# Reading a nanobody interface on S-adenosylmethionine decarboxylase

The surface covered by this nanobody lay on the S-adenosylmethionine decarboxylase proenzyme from Kyanoviridae. It comprised a helix bearing both leucines and polar residues, the loop and strand that followed, and part of a second helix.

Target sequence: MGKHYLLDLYGCEFEVLDNLEFLLQLLVDSALLCGATILNKCYHKFEPQGVTIILLLAESHISIHTVPEKGEAYVDVYTCSIVDPEISCLKIIDEIKPSRHNLRLFDR

Starting nanobody: QVQLVESGGGLVQAGGSLRLSCAASGFTLSRYSAAWYRQAPGKEREWVAAILNTGDLTKYADSVKGRFTISRDNAKNTVYLQMNSLKPEDTAVYYCYVGGFEDYWGQGTQVTVSA

Folding the sequences together gives this model.
């Protein structure tokens, strides 16, 4: 049984959404704050812009896909551990600073 | 040449204290966030505590809150875990993790808490 958060971010700054190093550190930090164990990382910086990151966690994953030209980002936080993935979502919102967001939770 | 080395483990009576150290070499620790994990025999590895690269934000597993304190000393390139009021269920191998663009794990240090 796990919790799956779908976090949609809007009105983000282009340079934030196009910064692989910033986003990768943010996802690592977010995983650590919710008590996850990171097993592997996969990422790609697209041309002319855009970042995709997927963190493989021991019991779950965190991912982000950005569309800098639209100021949008789409985040999945899934975990079947006892830690609270909402903390990860809040950290991501605080650091990316979207003008608005949509957060949906699904029990699985 | 790049490595994390844990130390400070050992045998201690219940109610006692230990201070674990995780010394980084070959890279600058202050650029990374760090965490401690532990693994008891027959159990899955368990997150214990984390400290972000900014140095001031910490988070703890419920089972150790109020007893354990994670800290870092960037001048010594070292992360610490102060463990107080130890219980037999704290017995495990403790692993240091440092993460960011790159990931590093230590080899582990054994902590044994006897009743």
């Amino acid at each position: 049984m796990g919790k799956h958060y779908l976090l949609d971010l809007y009105g983000c700054e282009f340079e934030v959404l196009d910064n692989l190093e910033f986003l990768l550190q943010l996802l690592v930090d977010s995983a650590l704050l919710c008590g996850a164990t990171i097993l592997n990382k996969c990422y790609h910086k697209f041309e002319p812009q855009g970042v995709t990151i997927i963190l493989l966690l021991a019991e779950s994953h965190i991912s982000i896909h950005t569309v800098p030209e639209k100021g949008e980002a789409y985040v999945d936080v899934y975990t079947c551990s006892i830690v609270d993935p909402e903390i990860s979502c809040l950290k991501i919102i605080d650091e990316i600073k979207p003008s608005r967001h949509n957060l949906r939770l699904f029990d699985r | 040449q790049v490595q994390l080395v844990e130390s400070g483990g050992g045998l201690v009576q219940a109610g006692g204290s230990l201070r674990l150290s995780c010394a980084a070499s070959g890279f600058t620790l202050s650029r990374y966030s760090a965490a401690w994990y532990r693994q008891a025999p027959g159990k899955e590895r368990e997150w214990v505590a984390a400290i972000l690269n900014t140095g001031d934000l910490t988070k703890y597993a419920d089972s150790v809150k109020g007893r354990f304190t994670i800290s870092r000393d960037n001048a010594k390139n070292t992360v610490y875990l102060q463990m107080n009021s130890l219980k037999p269920e704290d017995t495990a191998v403790y692993y240091c993790y440092v993460g960011g663009f790159e990931d590093y794990w230590g080899q582990g240090t054994q902590v044994t808490v006897s009743a």

Residues are numbered sequentially along each chain, not by an antibody scheme. Initially, the binder's CDR1 met target D29, CDR2 covered target L32 and L33, and CDR3 reached target L24, Q25, L32, K41 and Y43. Framework residues Y37 and W47 hydrogen-bonded to the target backbone.

All structures and effects described here were computed by a structure prediction model, and real binding may differ. Each mutant was built from and compared with the reference, meaning the best design up to that point.

## 1. S33->N, G100->D and D103->N

Per the model, S33->N with G100->D and D103->N probably lowered affinity sharply. In the reference, binder S33 hydrogen-bonded to target D29, while the G100 backbone and the D103 carboxylate held target K41. Neutral asparagine could not preserve that salt bridge, but the mutant had no reliable pose, and no single substitution could be blamed. The starting design remained the reference.

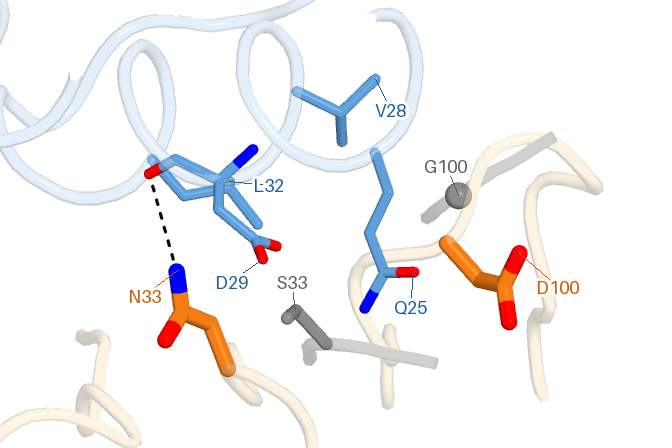
Binder S33->N and G100->D near target Q25, V28, D29 and L32, with old side chains gray, new ones orange and target residues blue. Here and below, any dashes link polar atoms that lie close in one sampled model; only those that persist from model to model count as bonds in the text.

## 2. N53->K and Y97->N

N53->K with Y97->N was predicted to be highly unfavorable for binding and was dropped. Binder N53 had only grazed target D29, whereas Y97 had rested against target L32. A short amide plausibly covered that leucine poorly, although the model could not place this mutant with confidence.

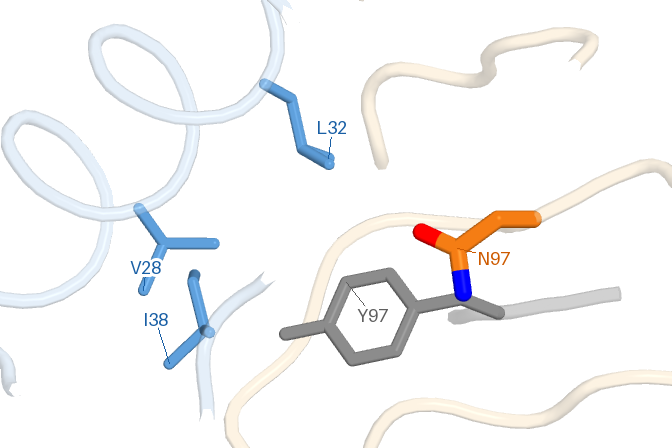
Binder Y97->N near target V28, L32 and I38.

## 3. S33->E, Y97->I and E102->I

S33->E, Y97->I and E102->I together were expected to weaken binding greatly and were not kept. Binder E102 had scarcely reached target K41. The other substitutions put an acid near target D29 and removed the ring from target L32, suggesting repulsion and poorer packing, but the binding geometry was uncertain.

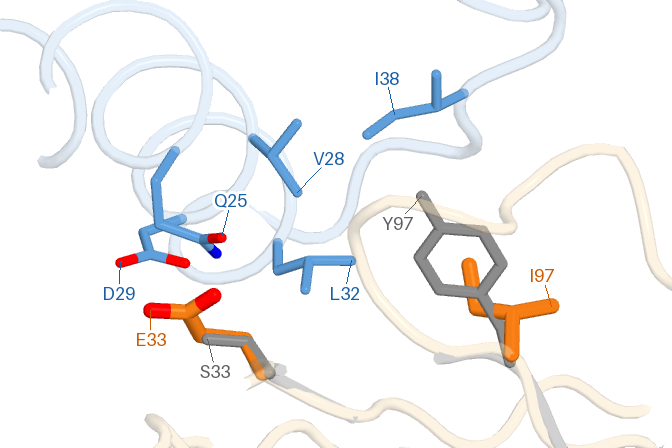
Binder S33->E and Y97->I, laid onto the earlier design's pose, with target Q25, V28, D29, L32 and I38.

## 4. F101->L

Per the model, F101->L probably did little to affinity. In CDR3, F101 had lain against target E21, L24 and Y43. Leucine retained only the L24 contact and the backbone hydrogen bond to target K41, and binder W47 lost its bond to the target L32 backbone. A smaller hydrophobic group apparently sufficed here, but without a gain, phenylalanine stayed.

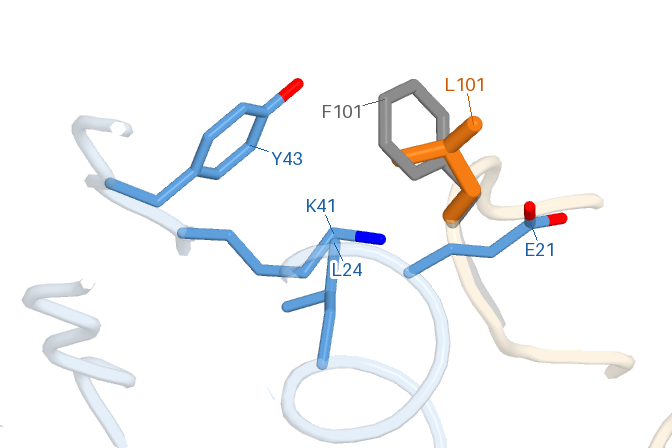
Binder F101->L among target E21, L24, K41 and Y43.

## 5. L57->V, Y97->R and F101->L

Combining L57->V, Y97->R and F101->L was computed to be strongly unfavorable for binding. No dependable pose emerged, and the reference stood. Since F101->L had been tolerated alone, suspicion fell on shortening binder L57 beside target L33, or on bringing a charge to hydrophobic target L32.

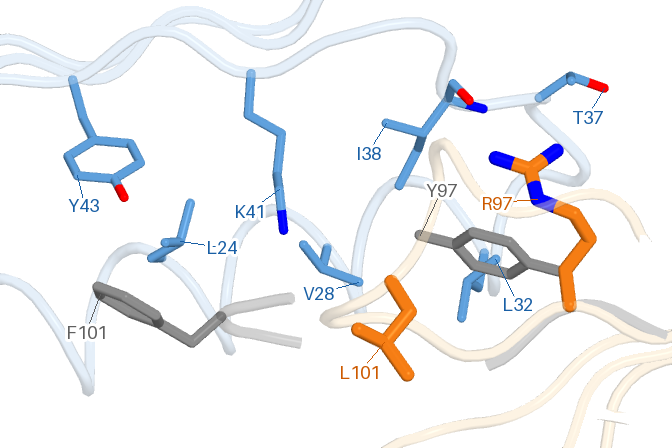
Binder F101->L and Y97->R, superimposed on the earlier design's pose, with target L24, V28, L32, T37, I38, K41 and Y43.

## 6. S33->H

S33->H was expected to weaken binding severely and was rejected. Like serine, histidine hydrogen-bonded to target D29, and it also pressed against that residue, while binder L52 lost its own D29 contact. These contacts hardly explained so large a drop, though the ring may have been too bulky for this CDR1 position.

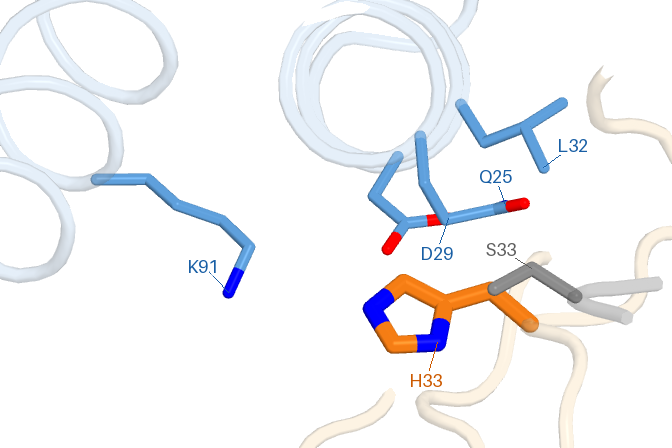
Binder S33->H with target Q25, D29, L32 and K91.

## 7. G99->L

According to the model, G99->L probably caused a steep loss of affinity. The backbone of binder G99 had hydrogen-bonded to target Q25, and the mutant could not be reliably positioned. Glycine fits tight spaces and allows unusual backbone angles, either of which CDR3 may have needed. G99 was retained.

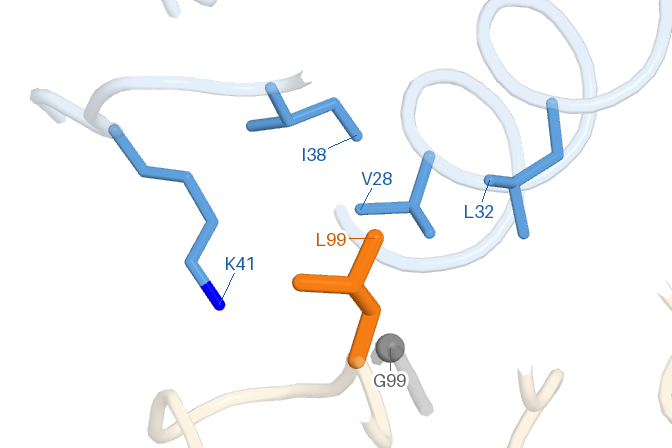
Binder G99->L near target V28, L32, I38 and K41.

## 8. Y97->E and G100->S

Y97->E with G100->S was very unfavorable for predicted binding, and neither was adopted. Binder Y97 had covered target L32, and the G100 backbone had bonded to target K41. Burying a carboxylate against leucine would be costly, but that remained an inference, given the paired substitutions and an unresolved pose.

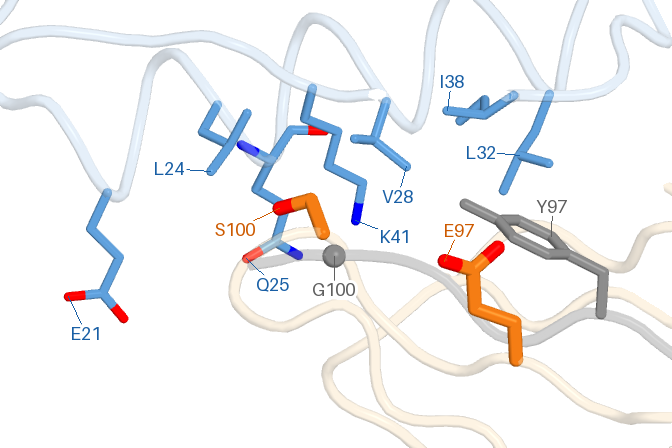
Binder G100->S and Y97->E with target E21, L24, Q25, V28, L32, I38 and K41.

## 9. L29->I, S33->A and E102->D

L29->I, S33->A and E102->D together were expected to improve binding, and this mutant became the reference. Binder residue 29 made no steady target contact before or after, and residue 102 still only brushed target K41. Binder A33, lacking serine's hydroxyl, sat against target D29 with a backbone hydrogen bond.

Elsewhere, binder Y32 gained contact with target Q25, and binder A35 with target L32. Binder L52 left target D29, and F101 lost its backbone bond to target K41. Alanine may have let CDR1 settle closer to the helix, but its contribution was not isolated.

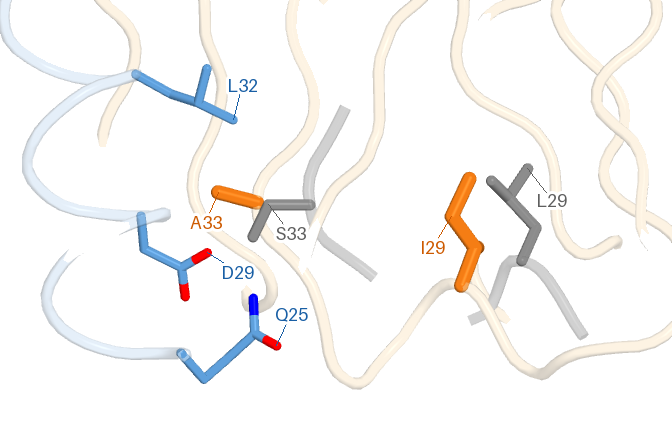
Binder S33->A and L29->I with target Q25, D29 and L32.

## 10. G100->D

Per the model, G100->D probably boosted affinity, and it was carried forward. Like glycine, aspartate made a backbone hydrogen bond to target K41, so the contacts did not explain the gain. It may have stiffened CDR3 or complemented the lysine's charge. Its presence in mutant 1, on a different background, showed that a poor combination could contain a useful substitution.

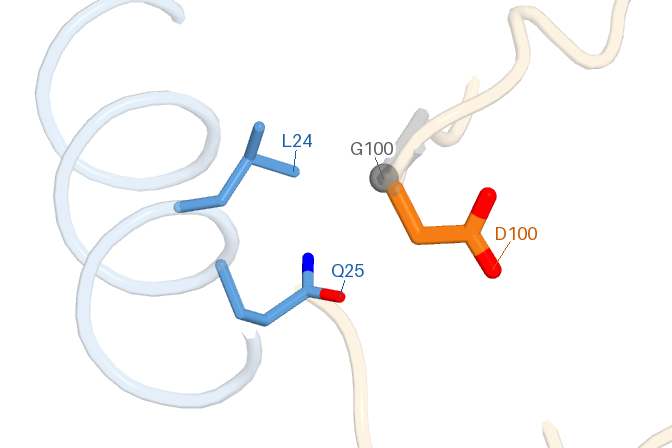
Binder G100->D near target L24 and Q25.

## 11. R31->Y

R31->Y was predicted to be neutral for binding and was left out. This CDR1 residue traded a glancing contact with target D29 for an equally faint one with target Q25. Presumably it was too peripheral for either charge or ring to matter.

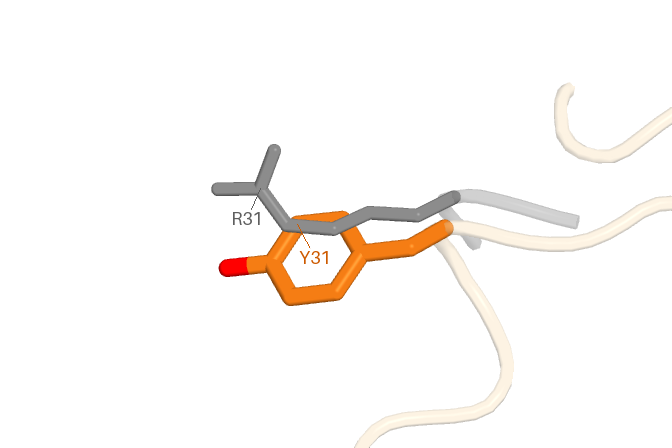
Binder R31->Y, with no target residue close enough to be drawn.

## 12. N53->Q

N53->Q was expected to leave binding much as it was. Binder N53 had no steady contact in this reference, and the longer glutamine reached target D29 with a hydrogen bond. Such a bond may merely repay the cost of displacing water and ordering a flexible side chain. Asparagine stayed.

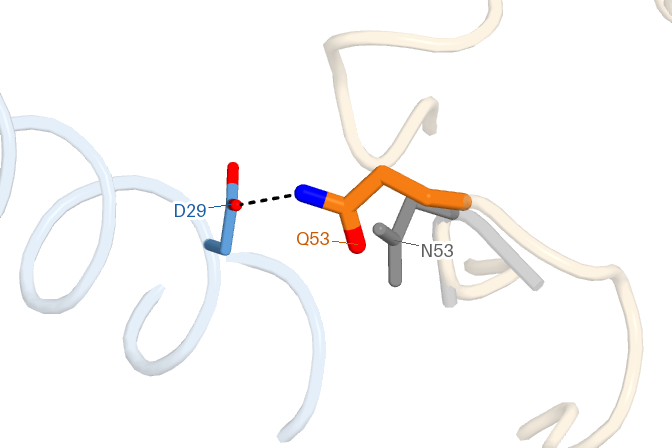
Binder N53->Q beside target D29.

## 13. L52->S and K59->R

In the model's estimate, L52->S with K59->R probably raised affinity, and both entered the reference. Binder L52 had touched target L33 and K91, of which serine kept only L33. Binder K59 had by then rested on target I87, whereas arginine spanned both I87 and L33. Binder A50 also gained contact with target L33. Fuller CDR2 coverage of that leucine was a plausible cause, though neither substitution could be credited separately.

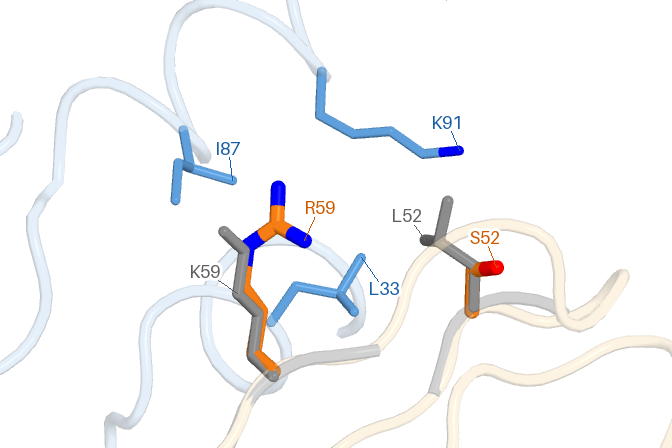
Binder K59->R and L52->S with target L33, I87 and K91.

## 14. Y32->L

Y32->L was modelled as roughly neutral for binding, so tyrosine remained. The binder's new leucine leaned on target Q25 as the ring had, although binder D100 lost its backbone bond to target K41. Neither the ring nor that bond seemed essential in this setting.

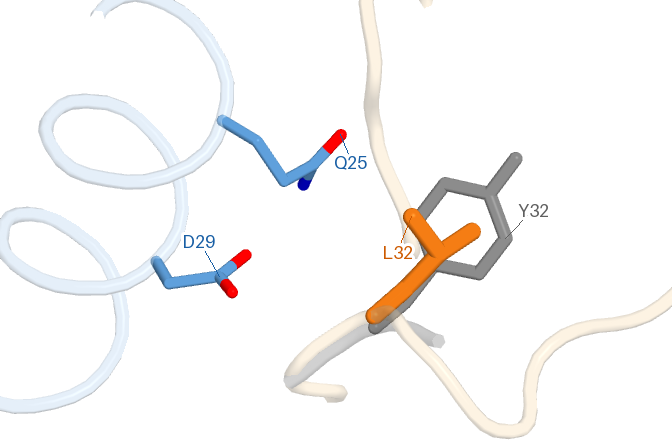
Binder Y32->L near target Q25 and D29.

## 15. Y97->T

Y97->T was expected to weaken binding substantially and was discarded. Threonine hardly reached target L32, and the losses spread: binder Y37 left target T37, F101 left target L20, and G99 lost its bond to target Q25. This isolated substitution suggested that the large ring helped seat the wider interface, consistent with the poor mutants carrying asparagine, isoleucine, arginine or glutamate here.

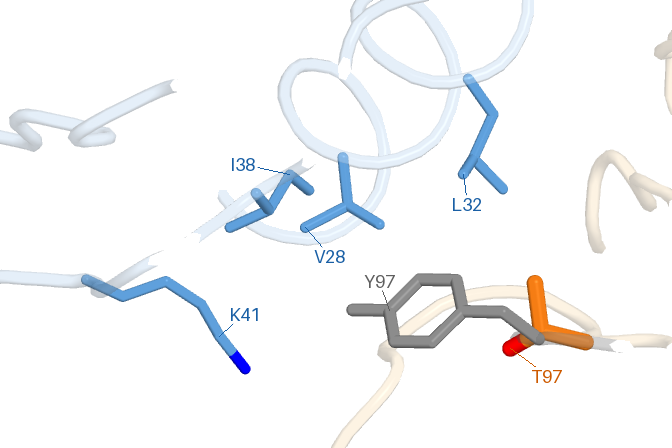
Binder Y97->T with target V28, L32, I38 and K41.

## 16. Y32->L, A50->G and F101->L

Per the model, Y32->L, A50->G and F101->L together probably lowered affinity greatly, leaving the reference unchanged. Binder residue 32 now only skimmed target Q25 and D29, and residue 101 kept target L24 and Y43 but lost L20 and E21. Without its methyl group, binder residue 50 nearly lost touch with target L32 and L33, and binder S52 also left L33. A50->G was a natural suspect, but the other substitutions, each neutral alone earlier, might have been costly in combination.

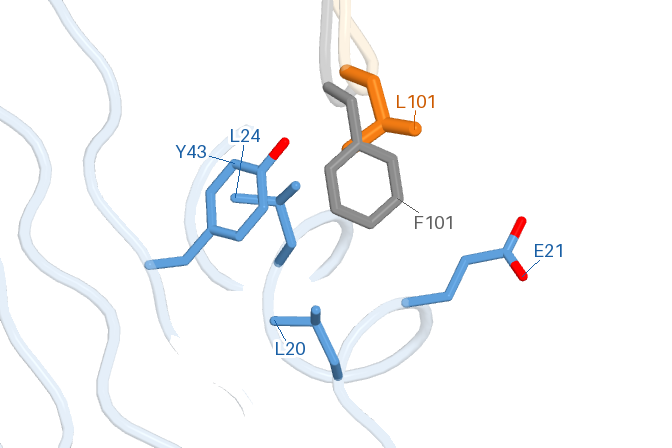
Binder F101->L with target L20, E21, L24 and Y43.

## The resulting design

Mutant 13 was the best overall, carrying L29->I, S33->A, L52->S, K59->R, G100->D and E102->D. Its predicted binding was far better than that of the start, and its interface was modelled with confidence.

Final nanobody: QVQLVESGGGLVQAGGSLRLSCAASGFTISRYAAAWYRQAPGKEREWVAAISNTGDLTRYADSVKGRFTISRDNAKNTVYLQMNSLKPEDTAVYYCYVGDFDDYWGQGTQVTVSA

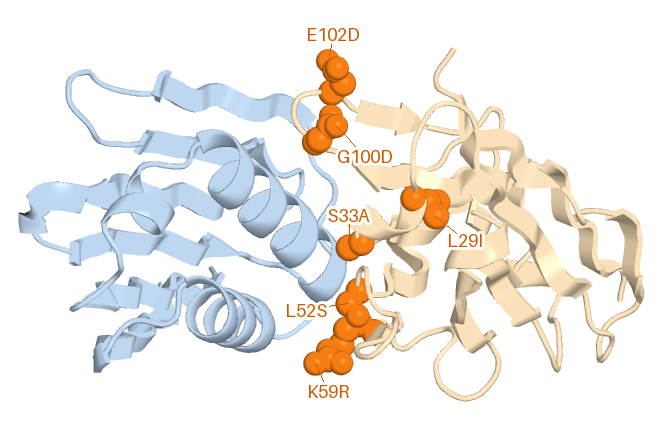
The whole final complex, with the target pale blue, the binder pale orange and side chains that differ from the start as orange spheres.

## What this target wanted from a binder

The predictions favored close coverage of target L32 and L33, with tyrosine at binder position 97, alanines at 35 and 50, and the pairing of small S52 with long R59. Opposite target D29, they favored a small residue at binder position 33. Framework aromatics Y37 and W47, never varied, held the adjoining target backbone.

In CDR3, the favored design had glycine at 99 beside target Q25, aspartate at 100, and a hydrophobic side chain at 101 against target L24 and Y43. Binder D103 supplied a salt bridge to target K41, though it was never tested alone.

The predictions argued against replacing binder Y97, adding bulk at binder positions 33 or 99, or trimming several packing side chains at once. An extra hydrogen bond at the rim brought no evident gain.